Designing a minibinder against the probable chemoreceptor glutamine deamidase CheD

Target, bacterial CheD: MKKIFVKIGEMKYGETPDILVTMGLGSCVGVAIYDVRKKRGALLHFLLPENTRDDDNPFKYGNPGIRETLKFLVNRGSIKSDLEAKIVGGSVMFAQLLKNPDSAIGKRNIEIARKILEQEGVSITGEDVGGDYGRSMEFNLESGEVRVTSYKAGEKVI

Starting binder: DVEEIKKSIREELEHYDKREKYAYLLDGQHELEYLREDEDEDYDEEVVVEVLEFVEELLEELQ

Predicted starting complex, target first:
């Protein structure tokens, strides 16, 4: 069993029995993509919804980062209909600094993750999003389960 | 209130190990930087800058 750490703005690949781990999900969103047939997948930790900046790293963004993550798995032989997604994060850590809460980047990140996954035809089978606290996630490639940990909400498996 | 925000950050960090602290603070830095770049959001720039500087100081201390 190997734990693989995924940093902000990264995507990492894993196979059973690997565990993909990412921490510090405040406004950022972790996207776990699982191939239920081949028991492998990827974990993406993106921070911004759209690539509107002059930036060559797609994995910093929900669009195109999620599309690139799906392409990576398909290029390795996964079939898109075998893929399931789980998303974690997208909290609003500094709500008192905002005039308009709908403009919070955490909410925009959740919305882009849902939009892109729907457009790509990949079902979201679990979510733990929103709130005002940080989260960590562990994505187990043997089971497909995602364990979410936070100091406020404790531990849950999605 | 800047001091209330700083206290909230410290309280959350008490529950984290070093790697979690670093990841949480980086996320906070990005969230604050994004807020500063949003031309449509009316925010107290002085408060946001002070909170951002506080987060950056904590990041430096973890190094």
């Amino acid at each position: 069993m190997k734990k693989i750490f995924v940093k902000i703005g990264e995507m990492k690949y894993g196979e059973t029995p690997d565990i993909l781990v990412t921490m510090g999900l405040g406004s950022c969103v972790g996207v776990a993509i699982y191939d239920v047939r081949k028991k492998r997948g990827a974990l993406l930790h993106f921070l911004l919804p759209e690539n509107t900046r002059d930036d060559d790293n797609p994995f910093k963004y929900g669009n195109p980062g999620i599309r690139e993550t799906l392409k990576f798995l398909v290029n390795r032989g996964s079939i898109k209909s075998d893929l399931e997604a789980k998303i974690v994060g997208g909290s609003v850590m500094f709500a008192q600094l905002l005039k308009n809460p709908d403009s919070a980047i955490g909410k925009r990140n959740i919305e882009i993750a849902r939009k892109i996954l729907e457009q790509e035809g990949v079902s979201i089978t679990g979510e733990d999003v929103g709130g005002d606290y940080g989260r960590s996630m562990e994505f187990n490639l043997e089971s497909g389960e995602v364990r979410v940990t936070s100091y406020k909400a404790g531990e849950k498996v999605i | 209130d800047v001091e209330e925000i700083k206290k909230s950050i410290r309280e959350e960090l008490e529950h984290y190990d070093k790697r979690e602290k670093y990841a949480y603070l980086l996320d906070g830095q990005h969230e604050l930087e994004y807020l500063r770049e949003d031309e449509d959001e009316d925010y107290d720039e002085e408060v946001v800058v002070e909170v951002l500087e506080f987060v950056e100081e904590l990041l430096e201390e973890l190094q």

All structures and binding outcomes here are computational predictions, and none has been measured.

1. What does p.Arg19Val/p.Glu20Asp/p.Leu35Glu do to the starting binder, our first reference? On helix 2, Arg19 touches CheD's Phe5 and Met23, Glu20 its Met23, and Leu35 its Leu97 and Leu98. The change is predicted to be very harmful. No reliable complex emerges; shorter side chains and a charge beside two leucines may weaken packing.

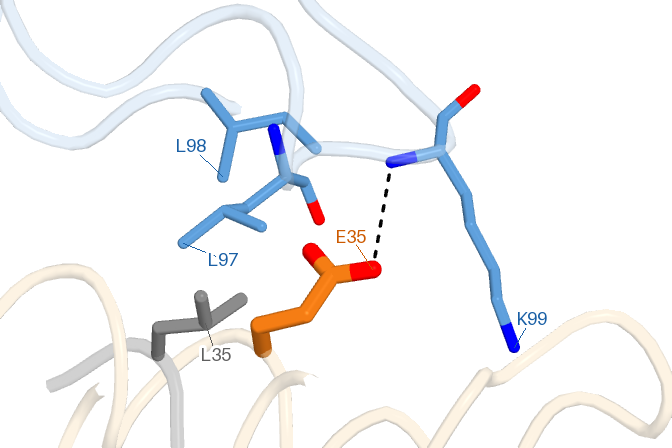
Mutation p.Leu35Glu near CheD's Leu97, Leu98 and Lys99, with the old side chain gray, the new orange and target residues blue. Here and below, any dashes link polar atoms that lie close in one sampled model; the discussion ignores those that don't recur across predictions.

2. How does p.Leu32His/p.Tyr34Phe/p.Glu37Arg fare? Leu32 contacts CheD's Phe94, Tyr34 lies against its Leu48 and Ile105 and hydrogen-bonds to its Arg108, and Glu37 pairs with its Arg53. This design is predicted to be very harmful. Its position is uncertain, but Arg37 could repel the target arginine and His32 may suit Phe94 poorly.

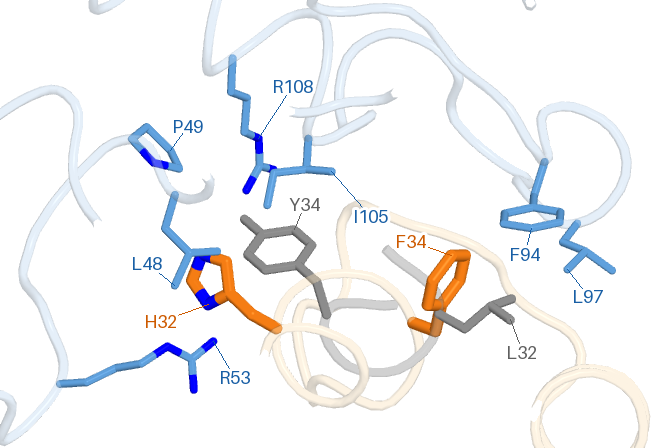
Mutations p.Tyr34Phe/p.Leu32His overlaid on the reference pose, near CheD's Leu48, Phe94 and Arg108.

3. What follows from p.Arg19Glu/p.Glu31Asp/p.Glu41Asp? Arg19 covers CheD's Phe5 and Met23, Glu31 hydrogen-bonds to the backbone of its Met93 and Phe94, and loop residue Glu41 bonds to its Lys99, Asn100 and Ser103. The trio is predicted to be harmful. Glu19 keeps only Met23, Asp31 bonds to target Ser27 instead, and Asp41 retains only a backbone bond to Lys99. The aspartates may be too short.

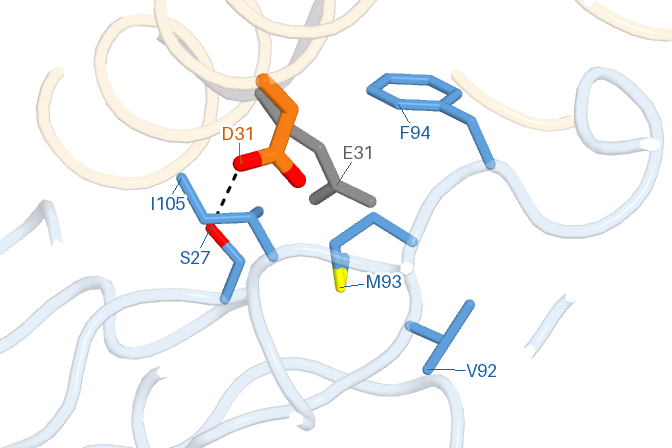
Mutation p.Glu31Asp beside CheD's Ser27, Met93 and Phe94.

4. What about p.Glu12Leu/p.Glu31Ser/p.Leu32Phe? Glu12, on helix 1, bonds to CheD's Gly134 backbone and touches its Tyr151, while Glu31 and Leu32 meet its Phe94. A very harmful effect is predicted, with no dependable binding pose. Leucine's side chain cannot hydrogen-bond, and serine probably lacks glutamate's reach.

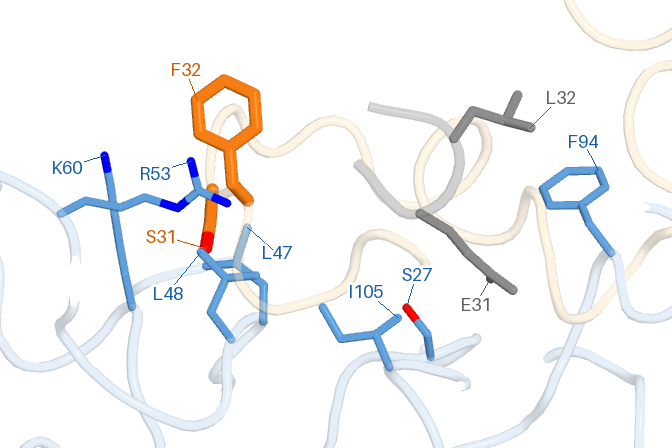
Mutations p.Glu31Ser/p.Leu32Phe overlaid on the reference pose, near CheD's Ser27 and Phe94.

5. How does helix 2 respond to p.Tyr24Leu/p.Leu32Ile/p.Leu35Pro? These residues rest on CheD's Met93, Phe94 and Leu97–Leu98, respectively. The mutations are predicted to be harmless, with no clear gain, so the reference stays. Leu24 meets target Gly24 and Gly134, Ile32 covers Phe94 and Leu97, and Pro35 only grazes Arg53. The new packing may offset what position 35 loses.

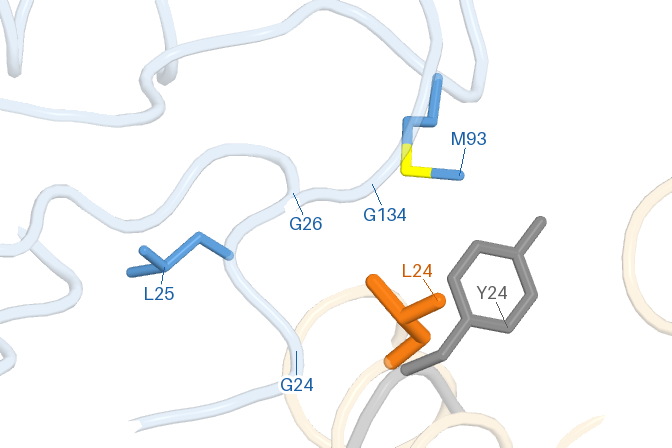
Mutation p.Tyr24Leu near CheD's Gly24, Met93 and Gly134.

6. Does p.Arg19Glu/p.His30Phe/p.Tyr43His matter? Arg19 lies on CheD's Phe5 and Met23, His30 touches its Leu47, and loop residue Tyr43 brushes its Leu97. Predicted to be harmless but no better, this design is set aside. Glu19 loses Phe5, Phe30 adds target Ile8, and His43 remains peripheral. The tolerance of Glu19 points toward the aspartates in design 3.

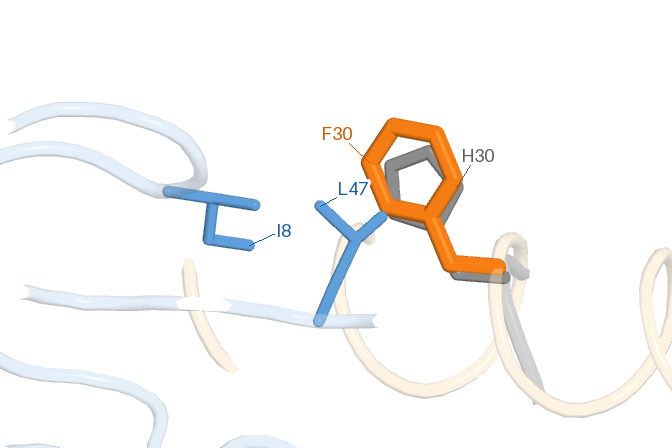
Mutation p.His30Phe beside CheD's Ile8 and Leu47.

7. What happens with p.Asp27Tyr/p.Tyr34Lys/p.Val51Leu? Asp27 hydrogen-bonds to the backbone of CheD's Gly26, Ser27 and Cys28, Tyr34 meets its Leu48, Ile105 and Arg108, and Val51, on helix 3, grazes its Phe94. The set is predicted to be harmful, and its placement is unreliable. A bulky ring probably cannot replace a small carboxylate cradled by backbone amides, and Lys34 may repel Arg108.

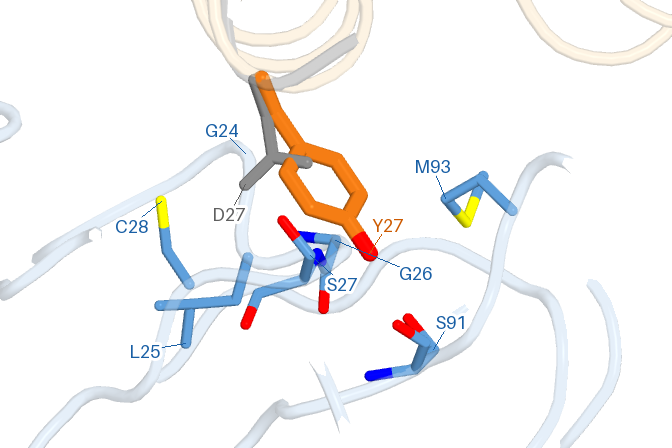
Mutation p.Asp27Tyr overlaid on the reference pose, at CheD's Gly26, Ser27 and Cys28.

8. Where does p.Glu12Leu/p.Glu31Pro/p.Leu35Ile lead? Both glutamates bond to CheD's backbone, and Leu35 touches its Leu97 and Leu98. The combination is predicted to be very harmful, yielding no credible complex. Since design 5 tolerates proline at 35, the likelier causes are the lost glutamates and a helix distorted at 31.

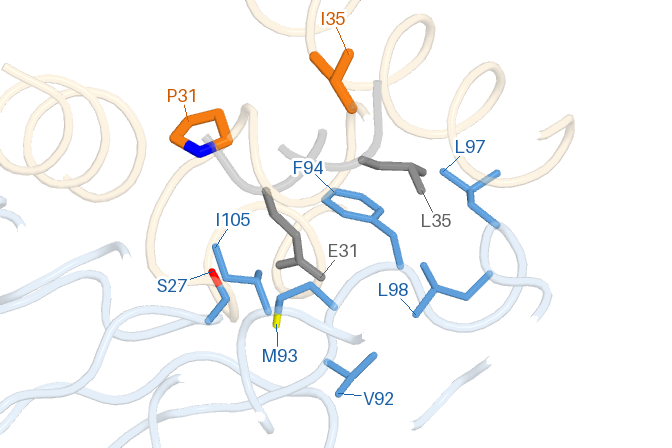
Mutations p.Glu31Pro/p.Leu35Ile overlaid on the reference pose, near CheD's Phe94, Leu97 and Leu98.

9. What is the effect of p.Asp1Gly/p.Asp42Glu/p.Val47Gly? Asp1 has no steady partner, loop residue Asp42 touches CheD's Lys99, and Val47 skims its Leu97. This design is predicted to be helpful and becomes the reference. Gly1's backbone bonds to target Gln96, Gly47 stays marginal, and Glu42 gains a salt bridge and backbone bond with Lys99. Binder Asp38 also pairs with target Arg108, though Glu31 loses Met93. Glutamate's extra length plausibly contributes, but no mutation is tested alone.

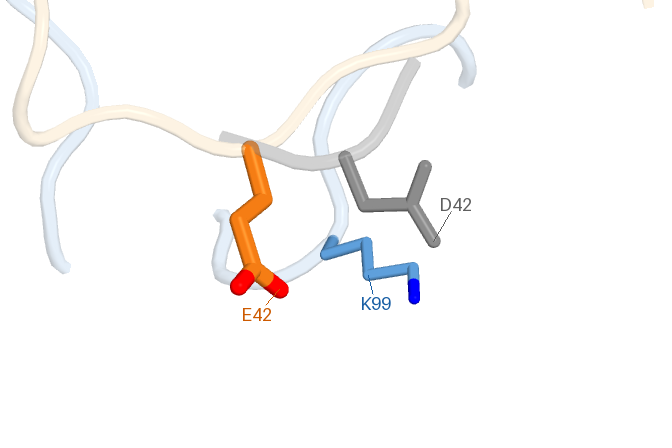
Mutation p.Asp42Glu beside CheD's Lys99.

10. How does p.Tyr24Phe/p.Tyr34His/p.Val48Ala compare? In the reference, Tyr24 touches CheD's Met93 and Gly134, Tyr34 its Leu48 and Ile105, and Val48 its Leu97. The mutations are predicted to be helpful and are carried forward. Both new rings keep the same partners, Ala48 largely leaves Leu97, and binder His30 gains target Ile8, while Glu37 loses its salt bridge. These contacts do not readily explain the gain.

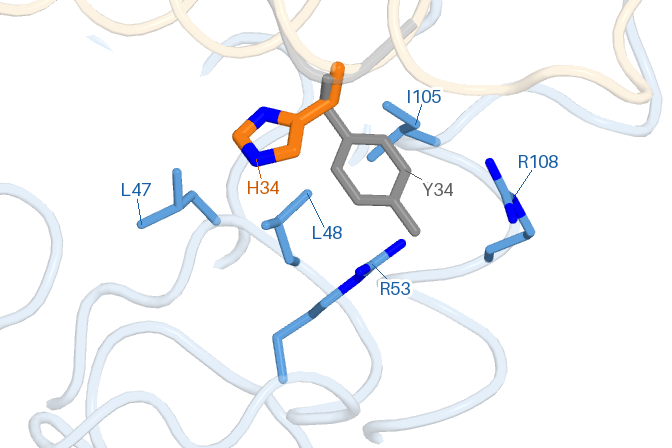
Mutation p.Tyr34His near CheD's Leu48, Ile105 and Arg108.

11. What comes of p.Val2Leu/p.Asp27Ser/p.Glu42Leu? Val2 brushes CheD's Leu97, Asp27 grips its Gly26–Cys28 loop, and Glu42 pairs with its Lys99. Together they are predicted to be harmful. Leu2 changes little, Ser27 of the binder bonds only to the target's Gly24 backbone, and Leu42 shifts to Leu97. Losing two charged anchors is the likely cost.

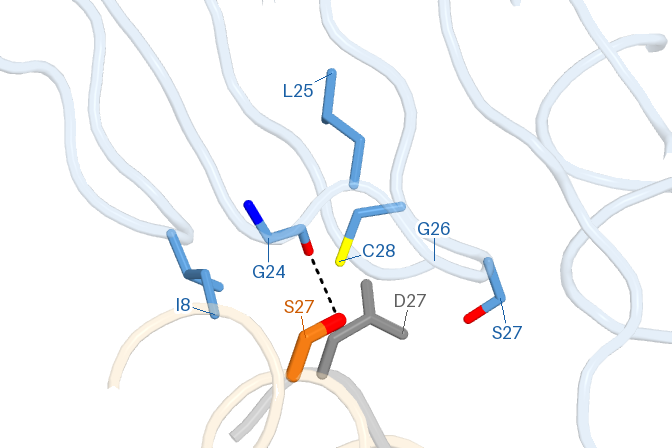
Mutation p.Asp27Ser near CheD's Gly24 and Gly26–Cys28.

12. What does p.Glu12Gln/p.Glu20Pro/p.Asp44Leu bring? Glu12 contacts CheD's Tyr133, Gly134 and Tyr151, Glu20 its Met23, and loop residue Asp44 shares a backbone bond with its Leu97. The result is predicted to be very harmful. Gln12 keeps its partners and adds target Asp132, and Pro20 still touches Met23, but Leu44 loses the backbone bond and Glu42 its salt bridge. A disturbed binder loop or proline strain may be responsible.

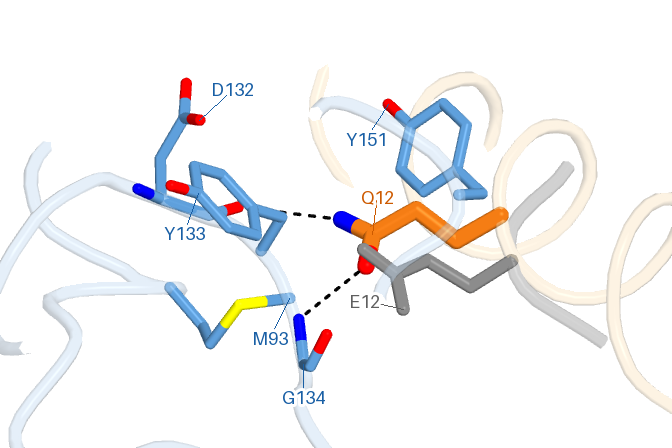
Mutation p.Glu12Gln among CheD's Asp132, Tyr133, Gly134 and Tyr151.

13. How is binding affected by p.Arg19Glu/p.Glu31Lys/p.Asp38Ala? Arg19 touches CheD's Phe5 and Met23, Glu31 bonds to its Ser27 and lies against its Phe94, and Asp38 pairs with its Arg108. These mutations are predicted to be very harmful. Glu19 keeps Met23, Lys31 turns toward target Leu47 and Ile105, and Ala38 forms no salt bridge. With Glu19 tolerated earlier, the two lost acids are the main suspects.

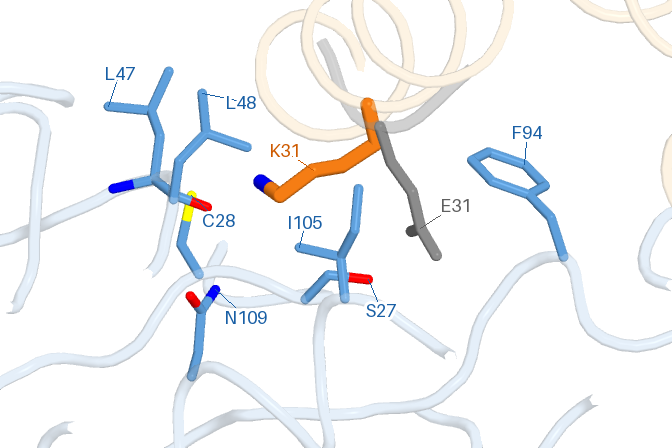
Mutation p.Glu31Lys near CheD's Ser27, Leu47, Phe94 and Ile105.

14. And p.Ile9Lys/p.Leu35Lys/p.Glu41Gln? Ile9 grazes CheD's Phe94, Leu35 and Glu41 touch its Leu98, and Glu41 bonds to its Ser103. The prediction is very harmful. Lys9 bonds to the target backbone at Met93 and Asp132, and Lys35 at Ser103, but Gln41 nearly disengages and Glu31 loses its bond to target Ser27. The new bonds may not repay placing charges against hydrophobic residues.

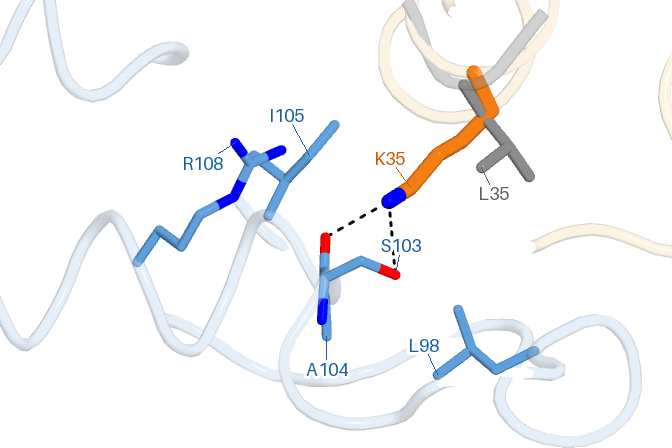
Mutation p.Leu35Lys near CheD's Leu98, Ser103 and Arg108.

15. What results from p.Ser8Lys/p.His30Lys/p.Val55Ile? Ser8 on helix 1 and Val55 on helix 3 lack steady partners, while His30 touches CheD's Ile8 and Leu47. The design is predicted to be helpful and takes over as the reference. Lys8 forms a salt bridge with target Asp132, Lys30 keeps Leu47, and Ile55 brushes Phe94. The new charge pair is a plausible, though unisolated, cause.

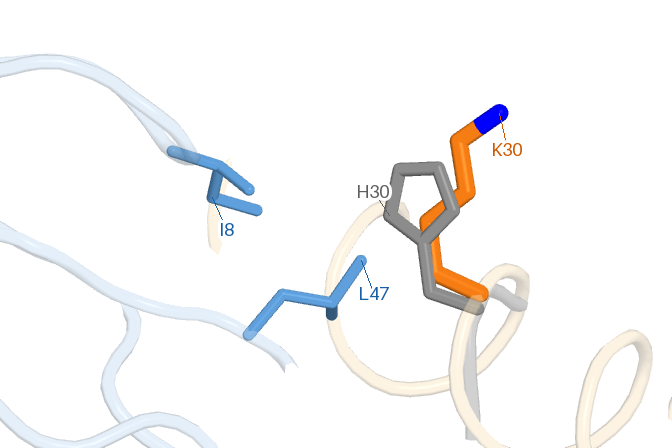
Mutation p.His30Lys beside CheD's Ile8 and Leu47.

16. What difference does p.Val2Ala/p.Lys7Arg/p.Glu53Asp make? Val2 skims CheD's Leu97, and the other two have no lasting contact. The mutations are predicted to be harmless, without benefit, and the reference stands. None of the new residues engages CheD steadily, which probably explains the indifference.

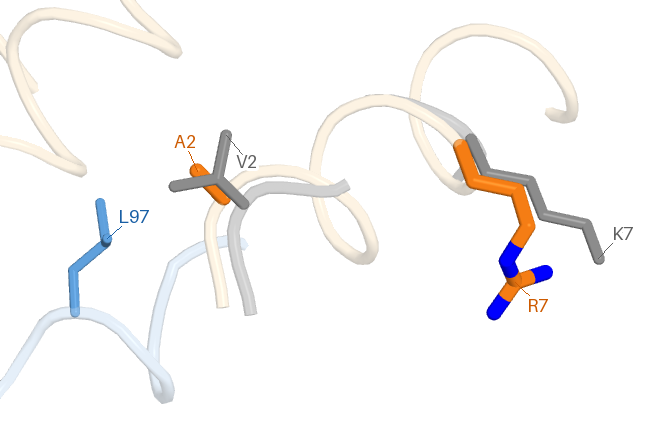
Mutations p.Val2Ala/p.Lys7Arg, shown with CheD's Leu97.

Design 15 is the best overall. It includes the mutations of designs 9 and 10 and is predicted to bind far better than the starting binder, with a confidently modelled interface.

Its sequence: GVEEIKKKIREELEHYDKREKYAFLLDGQKELEHLREDEDEEYDEEGAVEVLEFIEELLEELQ

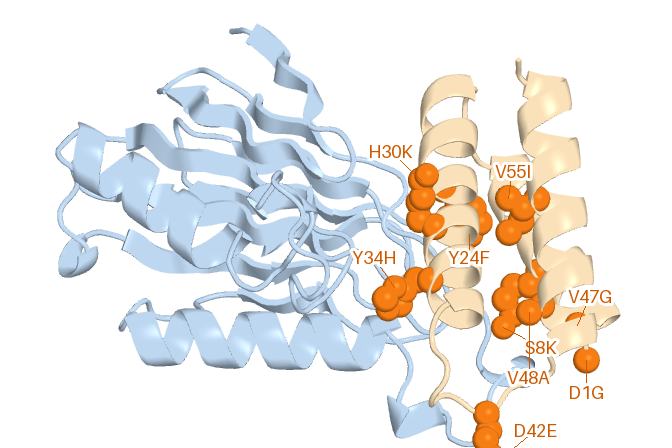
The final complex, with CheD pale blue, the binder pale orange and side chains that differ from the start as orange spheres.

Because mutations come in groups, individual preferences remain inferences. The predictions favor acidic anchors on the binder: Asp27 in CheD's Gly26–Cys28 loop, Glu31 at its Ser27 and Phe94, Glu12 at its Gly134 and Glu41 at its Ser103. Every design replacing one of these fares worse. They also favor complementary charges nearby, with binder Glu42 facing target Lys99 and binder Lys8 facing target Asp132.

Packing is more adaptable. The favored arrangement puts hydrophobic binder residues 5, 32 and 35 against CheD's Phe94, Leu97 and Leu98, a ring at 24 on its Met93, and a ring at 34 on its Leu48 and Ile105, while binder positions 19 and 30 accept varied side chains. The predictions argue against shortening or neutralizing the acidic anchors, putting charge at 9 or 35 beside the target's hydrophobic patch, and disturbing the binder loop at 41–44.